# Recognising the basic edge and histidine cluster of an M48 peptidase

The site on this M48 family peptidase from Segatella copri posed a mixed chemical problem. One side was an exposed stretch of strand and loop, rich in arginine and lysine and lined with backbone groups available for hydrogen bonding. Beside it, aromatic and aliphatic side chains adjoined a cluster of histidines. A binder had to accommodate charge, backbone geometry and nonpolar surface within a small area.

Target sequence: MNKEIVGKVVLKYPHSLSEQTAIATILSDCDKEISSLEEKMNLKSGGFSIREMKTRWGSCNQRTHKLLFNLELAKKPQPCIEYVVVHELAHIVSKNHDTQFKAVLDKHLPLWEKYKNELNEFII

Starting design, a 90-residue minibinder: QSPYEISQRMKNLLVKDMAKILGRKLSKNEKIDVKNAFNEGVDDTPEEALRNLRKAGKEAGYSDKVVEKFHKAFLKYQKEALKLNKPHIN

Structure prediction before any mutation:
């Protein structure tokens, strides 16, 4: 079974034209938000993709800094979405969840632990 | 154990298994590539994972036999990581 790719989104099945249009809008909104946070944090990612994910809300490739985001994030409150983006961008500074990593989060999103806890409580 | 700790342990075990498959230590870049492959492929079906690993292995110069052994190890650790069946972020 081949994955369907719609721009930077990887899907497991074909989608209708209306679904493809909604996905394109999500991609445009994500691109704007990521670019804005890159500028604010003075960081540059290697780009991004969105896919269906079961175990993670996001990831950052430690060689390329390409970001990966869970498609289900589109359904979550904006502050939670912002947290995941800031979290993965912070991995450009440190691959571990150490003091340096947390200092980046504290600086750019002081309430990040609240949003982390909220995300980890969702059933998806 | 948190989902993060389980995932970290699975990736470290996969790195160890790859070293055994190759019969030598992995370079820093090889360790990173193994961990990235796990992170990016953990949600793949077994068939998708094998297809992607064959592409990556060919590009890296690994034999089909090495890729097949790595795929078996990958599926073992993927199964453990997916038992939680709940997205997590640390």
């Amino acid at each position: 079974m081949n994955k369907e790719i719609v721009g930077k989104v990887v899907l497991k099945y074909p989608h209708s034209l209306s679904e493809q249009t909604a996905i394109a809008t999500i991609l445009s909104d994500c691109d704007k938000e990521i670019s804005s946070l890159e500028e604010k944090m003075n960081l540059k990612s290697g780009g991004f993709s969105i896919r269906e994910m079961k175990t993670r809300w996001g990831s950052c490739n430690q060689r390329t800094h390409k970001l990966l985001f869970n498609l289900e994030l589109a359904k979550k409150p904006q502050p939670c979405i912002e947290y995941v983006v800031v979290h993965e961008l912070a991995h450009i500074v440190s691959k571990n969840h150490d003091t340096q990593f947390k200092a980046v989060l504290d600086k750019h999103l002081p309430l990040w632990e609240k949003y982390k806890n909220e995300l980890n409580e969702f059933i998806i | 154990q948190s989902p993060y700790e389980i995932s970290q342990r699975m990736k470290n075990l996969l790195v160890k298994d790859m070293a055994k498959i190759l019969g030598r230590k992995l370079s820093k870049n090889e360790k990173i590539d193994v961990k990235n492959a796990f992170n990016e492929g953990v949600d793949d079906t077994p068939e998708e994972a094998l297809r992607n690993l064959r592409k990556a292995g060919k590009e890296a110069g690994y034999s089909d036999k090495v890729v097949e052994k790595f795929h078996k190890a990958f599926l073992k650790y993927q199964k453990e990581a997916l038992k939680l069946n709940k997205p997590h972020i640390n």

All structures were computed, and every effect on binding was judged from a model of the interface rather than measured. Each round made one or more swaps in the binder and was compared with the baseline, the best design up to that point.

## The central loop and the tail

Round 1 combined Asp43→Thr, Glu48→Met and Leu82→Glu, and was predicted to be severely damaging. In the baseline, Asp43, in the binder's central loop, lay against target Met53 and hydrogen-bonded to the backbone of target Lys54. Glu48 in helix 3 rested on target Lys3, while Leu82 in helix 4 only grazed target Lys54 and Thr55. The variant could not be placed reliably, and no single swap could be blamed.

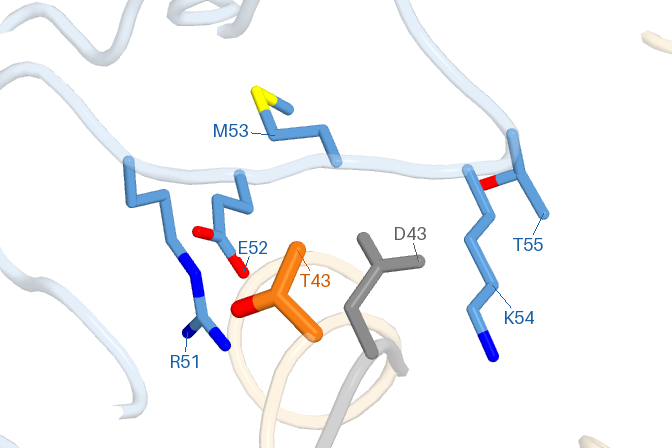
Asp43→Thr, laid onto the baseline pose near target Met53, Lys54 and Thr55, with the old side chain gray, the new one orange and target residues blue. Only one of the repeated predictions is pictured each time, with dashes for its possible hydrogen bonds; the text goes by what most predictions agree on, which may be fewer bonds.

Pro87→Val, in the binder's C-terminal tail, was predicted to be damaging in round 2. The proline had nestled against target Lys54, Arg56, Trp57 and Ile124, but with valine the binding mode became uncertain. Valine is similarly nonpolar but lacks the ring that restrains the backbone, so the tail may have lost a useful bend.

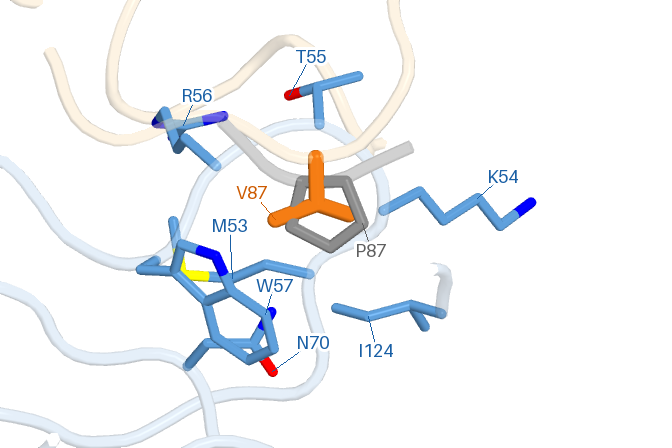
Pro87→Val beside target Lys54, Arg56, Trp57 and Ile124.

## Helices 2 and 4 and the base of the tail

Round 3 brought together Asn36→Tyr, Leu82→Gln and Lys86→His, with a damaging predicted effect. Asn36 in helix 2 had hydrogen-bonded to target Asn61. Lys86, in the tail, had paired backbone to backbone with target Lys54 and bonded to the backbone of target Asn120. No dependable pose remained to show whether the bulky tyrosine or another swap was responsible.

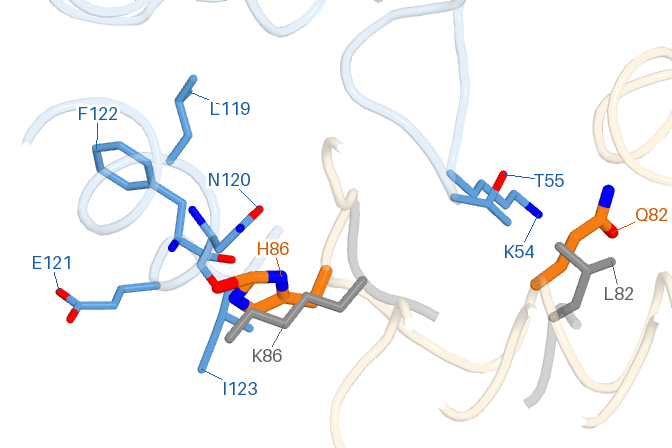
Lys86→His and Leu82→Gln near target Lys54, Thr55 and Asn120.

In round 4, Asp33→Ile was predicted to be damaging. This helix 2 aspartate had formed a salt bridge with target Arg63, which a hydrocarbon side chain cannot do. The variant had no well-defined placement, suggesting that the charge pair helped to locate the helix.

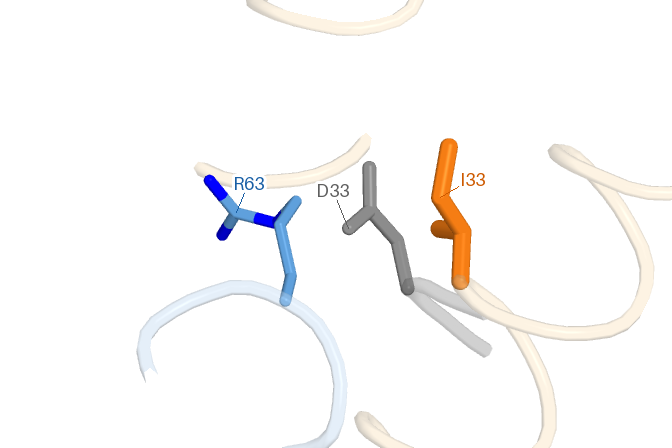
Asp33→Ile opposite target Arg63.

Ile32→Asp, Leu82→Met and Lys86→Gln made up round 5, and the prediction was again damaging. Ile32 in helix 2 had leaned on target Arg63, whose side chain offers nonpolar surface as well as charge. Aspartate would supply an opposite charge at the expense of that packing, but with simultaneous swaps and an unresolved pose, the cause stayed open.

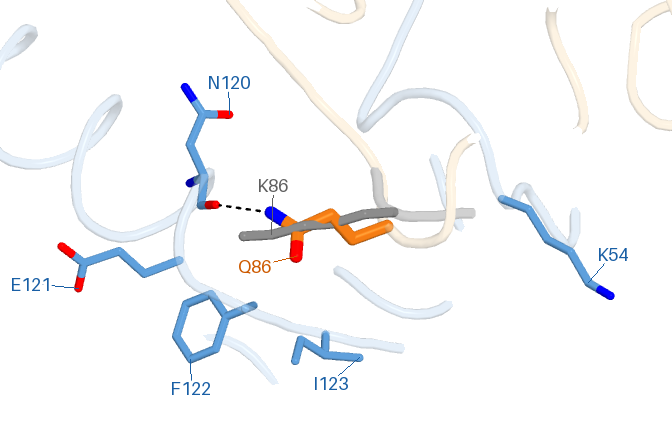
Lys86→Gln near target Lys54 and Asn120.

Round 6 tested Leu82→Phe alone, which was predicted to be damaging. The leucine's faint contact with target Lys54 and Thr55 did little to explain why the complex became uncertain. The larger ring may have crowded the interface or disturbed the binder's own packing.

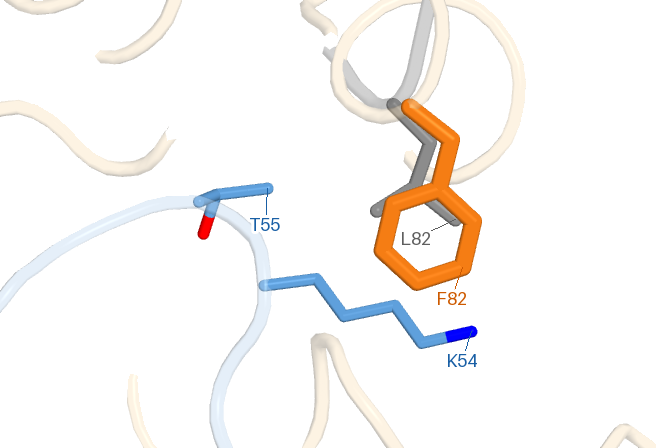
Leu82→Phe beside target Lys54 and Thr55.

## Helix 3, the central loop and helix 1

In round 7, binder Arg51→Asn was predicted to be tolerated, leaving the design essentially level with the baseline. The arginine, in helix 3, had only brushed target Met1 and Asn2, and the shorter asparagine made no lasting contact. The position appeared peripheral, and the swap was not retained.

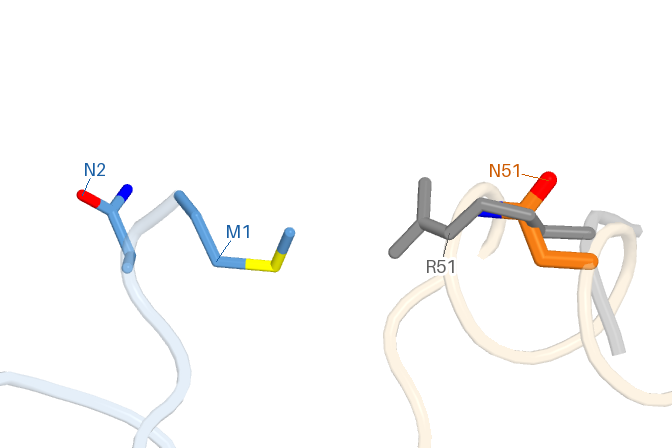
Binder Arg51→Asn near target Met1 and Asn2.

Asp43→Asn, in round 8, was predicted to be severely damaging. Asparagine has nearly the shape of aspartate and can still form hydrogen bonds, yet the variant found no reliable counterpart to the old fit against target Met53 and the Lys54 backbone. This pointed to the carboxylate itself, a strong hydrogen-bond acceptor suited to a positively charged stretch of the target.

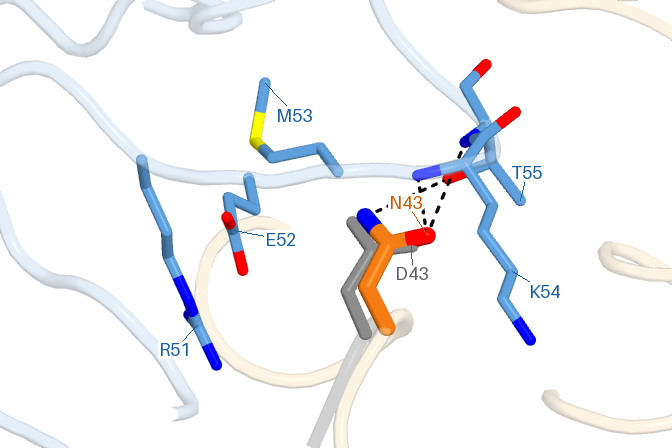
Asp43→Asn near target Met53, Lys54 and Thr55.

A damaging effect was also predicted for Tyr4→Asn in round 9. From helix 1, the tyrosine had both packed against target His97 and hydrogen-bonded to it. Asparagine kept a polar end but probably lacked the reach and ring surface for this role, and the binder's position became unclear.

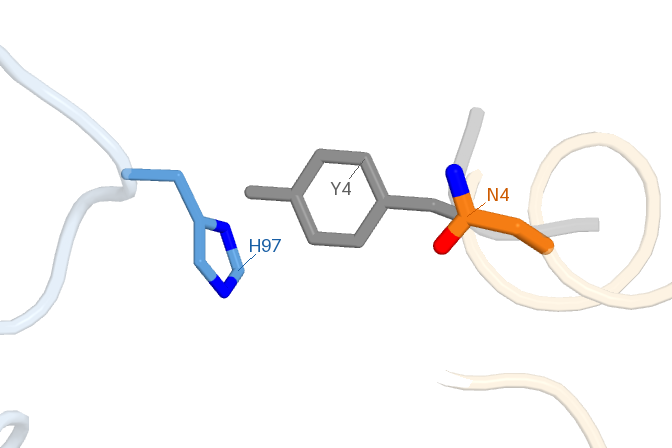
Tyr4→Asn beside target His97.

## The tip of the tail and the target's strand edge

Round 10 joined Asn36→Asp, Glu48→His and Asn90→Ser, and was predicted to be advantageous. Where Asn36 had bonded to target Asn61, Asp36 bonded to the backbone of target Gln62. His48 gave up the contact with target Lys3. The terminal Asn90 had simply rested on target His97, whereas Ser90 hydrogen-bonded to the backbone of target Gly58 and used its own backbone to bond to target His91 and His97.

Elsewhere, binder Val42 and Asp43 gained contacts with target Thr55, while Tyr4 lost its hydrogen bond to target His97, and Lys86 and Pro87 lost contacts with target Lys54. The credit could not be divided among the swaps, and all three entered the baseline.

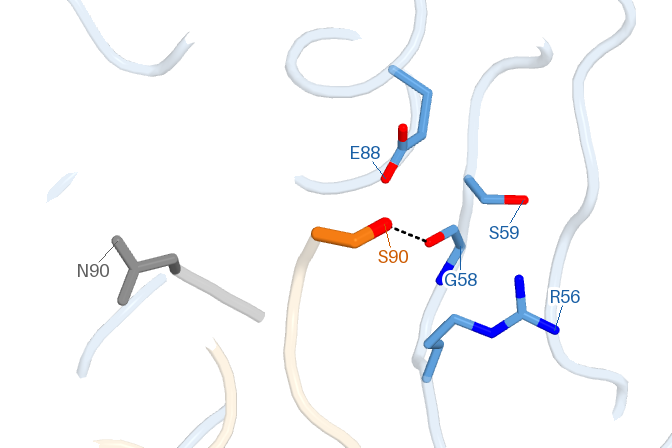
Asn90→Ser near target Arg56, Gly58 and Ser59, with the old binder laid onto the new pose.

In round 11, Ile89→Val was predicted to be tolerated, with no real change. This tail isoleucine had packed against target Tyr83, Val84 and His87, and the smaller valine settled against target Trp57 and His87. The pocket seemed to accept either branched side chain, and the baseline kept isoleucine.

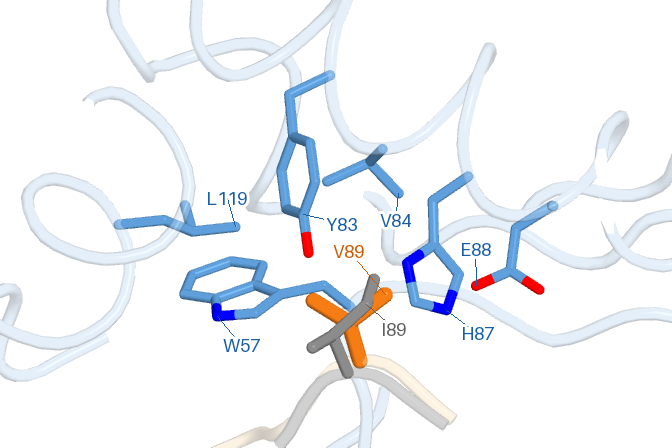
Ile89→Val among target Trp57, Tyr83, Val84 and His87.

Round 12's Glu40→Gln, in helix 2, was predicted to be damaging. Both residues made the same backbone hydrogen bond to target Arg51. Binder Asp36 switched from the backbone of target Gln62 to target Asn61, and Ser90 came to touch target Ser59. These shifts offered no clear explanation, though losing a negative charge near the target's arginine may have mattered.

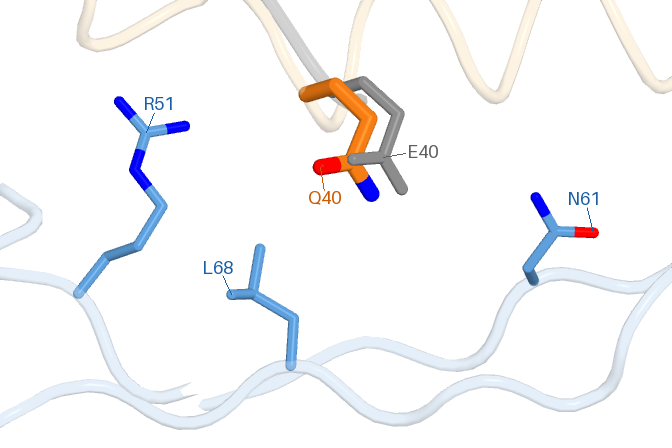
Glu40→Gln near target Arg51, Asn61 and Leu68.

For Asp43→Lys in round 13, the predicted damage was severe. By now the aspartate packed on target Met53 and Thr55, hydrogen-bonded to the Lys54 and Thr55 backbone and the Thr55 side chain, and formed a salt bridge with target Arg56. Lysine reversed the charge and offered a donor in place of acceptors, a likely reason that no credible pose emerged.

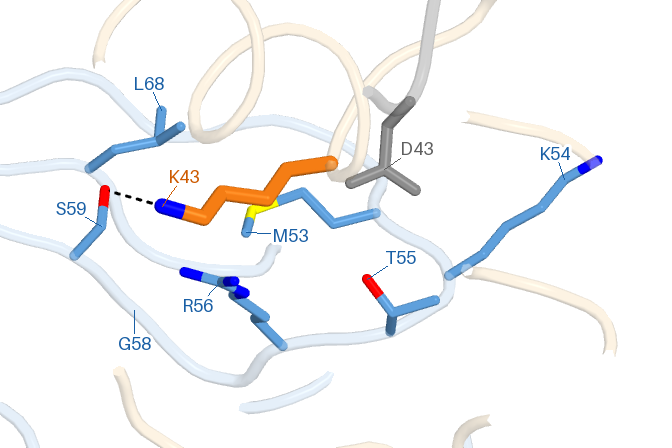
Asp43→Lys beside target Met53, Lys54, Thr55 and Arg56.

Ser90→Ala was predicted to be tolerated in round 14, performing about as well as the baseline. Alanine lost the bond to the backbone of target Gly58 but touched target Arg56 and kept the backbone bonds to target His91 and His97. The hydroxyl therefore looked dispensable, although serine stayed in the baseline.

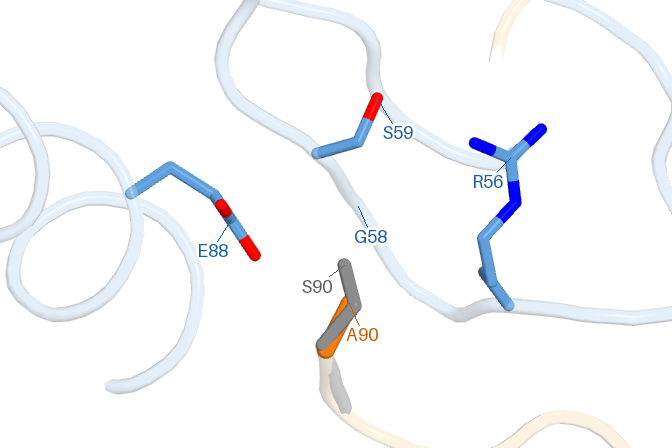
Ser90→Ala near target Arg56, Gly58 and Ser59.

## The nonpolar pocket and the surface around target Arg56

Round 15 introduced Ile89→Phe, which was predicted to be advantageous. The ring kept the contact with target Tyr83 and exchanged target Val84 and His87 for Trp57, Lys116 and Leu119. Binder Tyr4 also gained a hydrogen bond to the backbone of target His97, and the Ser90 backbone gained one to target His87. A broad aromatic face probably filled this pocket better than isoleucine or valine, and Phe89 was carried forward.

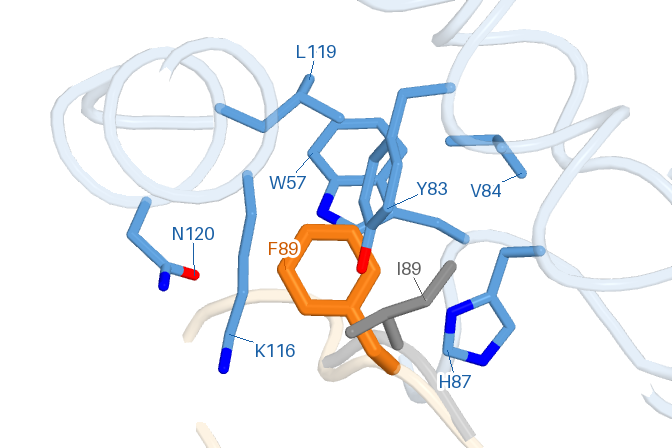
Ile89→Phe among target Trp57, Tyr83, Lys116 and Leu119.

Together, Leu82→Asp, Lys86→Ala and Pro87→Ser were predicted to be severely damaging in round 16. Leu82 had skimmed target Lys54 and Thr55, Lys86 had bonded to the backbone of target Asn120, and Pro87 had lain on target Arg56 and Trp57. The variant lacked a trustworthy pose. Losing the proline was a plausible contributor, given round 2, but its share could not be isolated.

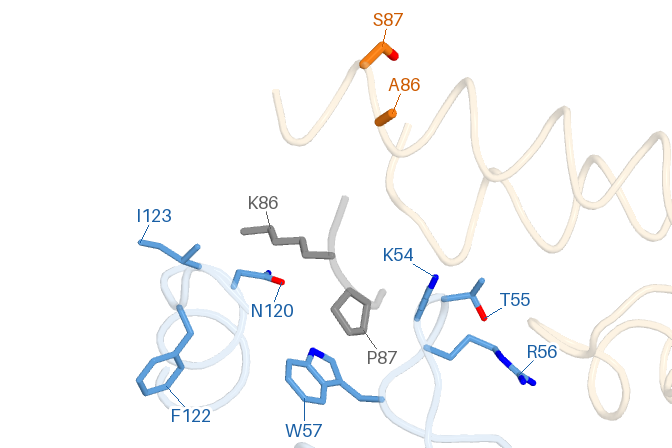
Pro87→Ser and Lys86→Ala, laid onto the baseline pose near target Arg56, Trp57 and Asn120.

Round 17 applied Pro87→Val to the current baseline, and the predicted effect was severely damaging. Valine preserved the packing on target Arg56 and Trp57 and added target Thr55 and Ile124, while binder Phe89 reached target His87. Binder Lys86, however, lost its bond to the backbone of target Asn120. Extra contact did not compensate, consistent with proline mainly setting the shape of the tail.

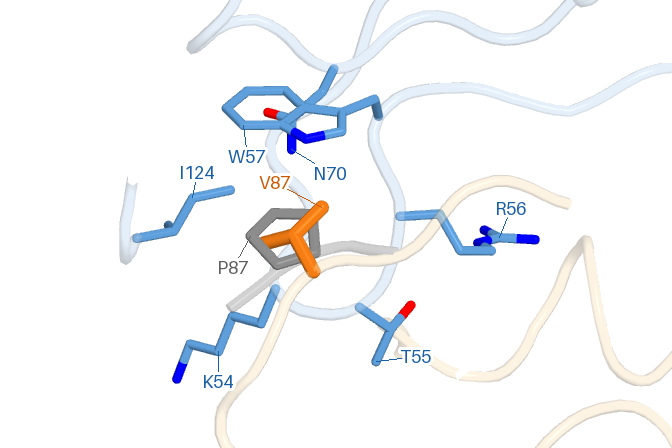
Pro87→Val beside target Thr55, Arg56, Trp57 and Ile124.

In round 18, Asp43→Leu was predicted to be severely damaging. Leucine branches like aspartate but could reproduce neither its side-chain hydrogen bonds around target Lys54 and Thr55 nor its salt bridge to target Arg56, and the binder could not be positioned with confidence. Like the threonine, asparagine and lysine variants, this one lacked the carboxylate.

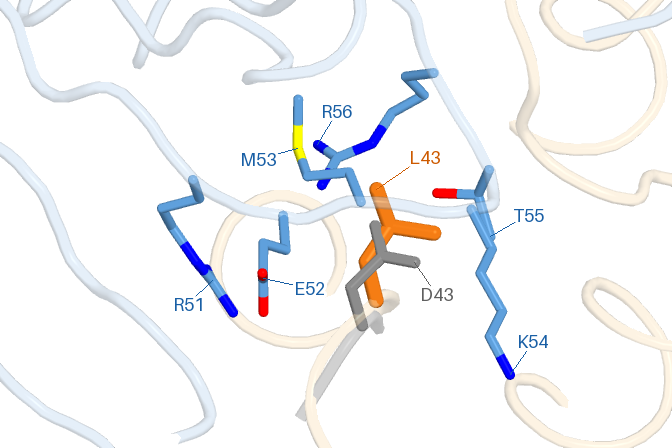
Asp43→Leu, laid onto the baseline pose near target Met53, Lys54, Thr55 and Arg56.

His88→Ile, in the tail, was predicted to be advantageous in round 19. Isoleucine retained the backbone pairing with target Thr55 and Trp57, and traded histidine's additional bond to the Thr55 backbone for packing on target Arg56. Its β-branched side chain may have favored the extended conformation needed for that pairing.

The surroundings of target Arg56 changed too. Binder Val42 packed on it, Asn39 bonded to it through its side chain instead of its backbone, and Lys11 brought a like charge close. Ser90 lost contact with it and Asp43 lost the salt bridge, suggesting that the aspartate's value went beyond that one charge pair. The swap was kept.

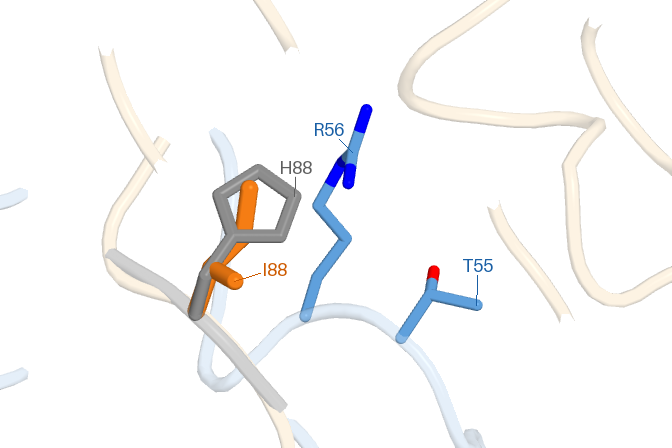
His88→Ile beside target Thr55 and Arg56.

## The assembled interface

The best design carried Asn36→Asp, Glu48→His, His88→Ile, Ile89→Phe and Asn90→Ser. It was predicted to bind far better than the starting design, and its interface was modelled with confidence.

Final design: QSPYEISQRMKNLLVKDMAKILGRKLSKNEKIDVKDAFNEGVDDTPEHALRNLRKAGKEAGYSDKVVEKFHKAFLKYQKEALKLNKPIFS

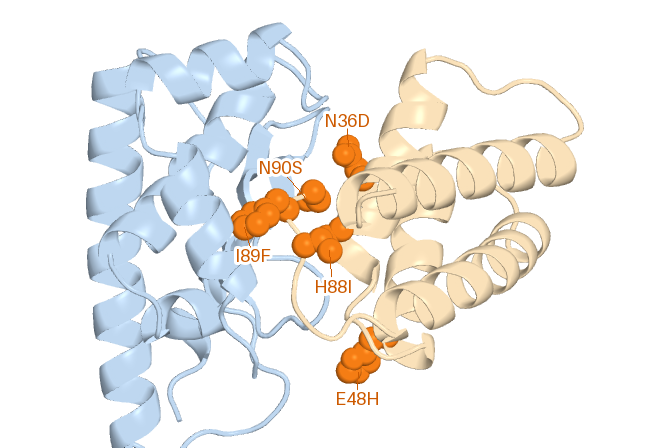
The whole final complex, with the target pale blue, the binder pale orange and the side chains that differ from the start shown as orange spheres.

The predictions favored a binder whose tail paired with the backbone of target Thr55 and Trp57. Along that tail they favored proline at 87, isoleucine over histidine at 88, and phenylalanine at 89 against target Trp57, Tyr83, Lys116 and Leu119. At 90, either serine or alanine served, with the backbone bonding to the target's histidines.

Beyond the tail, the predictions favored precisely placed acids: above all Asp43 against target Lys54 and Thr55, then Asp33 opposite target Arg63 and Glu40 near target Arg51. They also favored Tyr4 against target His97 and, for less obvious reasons, Leu82. Asp36 and His48 were supported only as part of a combination, while binder position 51 appeared to matter little. The changes to avoid were removing the charge at 33, 40 or 43, even with a similarly shaped amide, replacing Pro87, shrinking Tyr4 and enlarging Leu82 to an aromatic ring.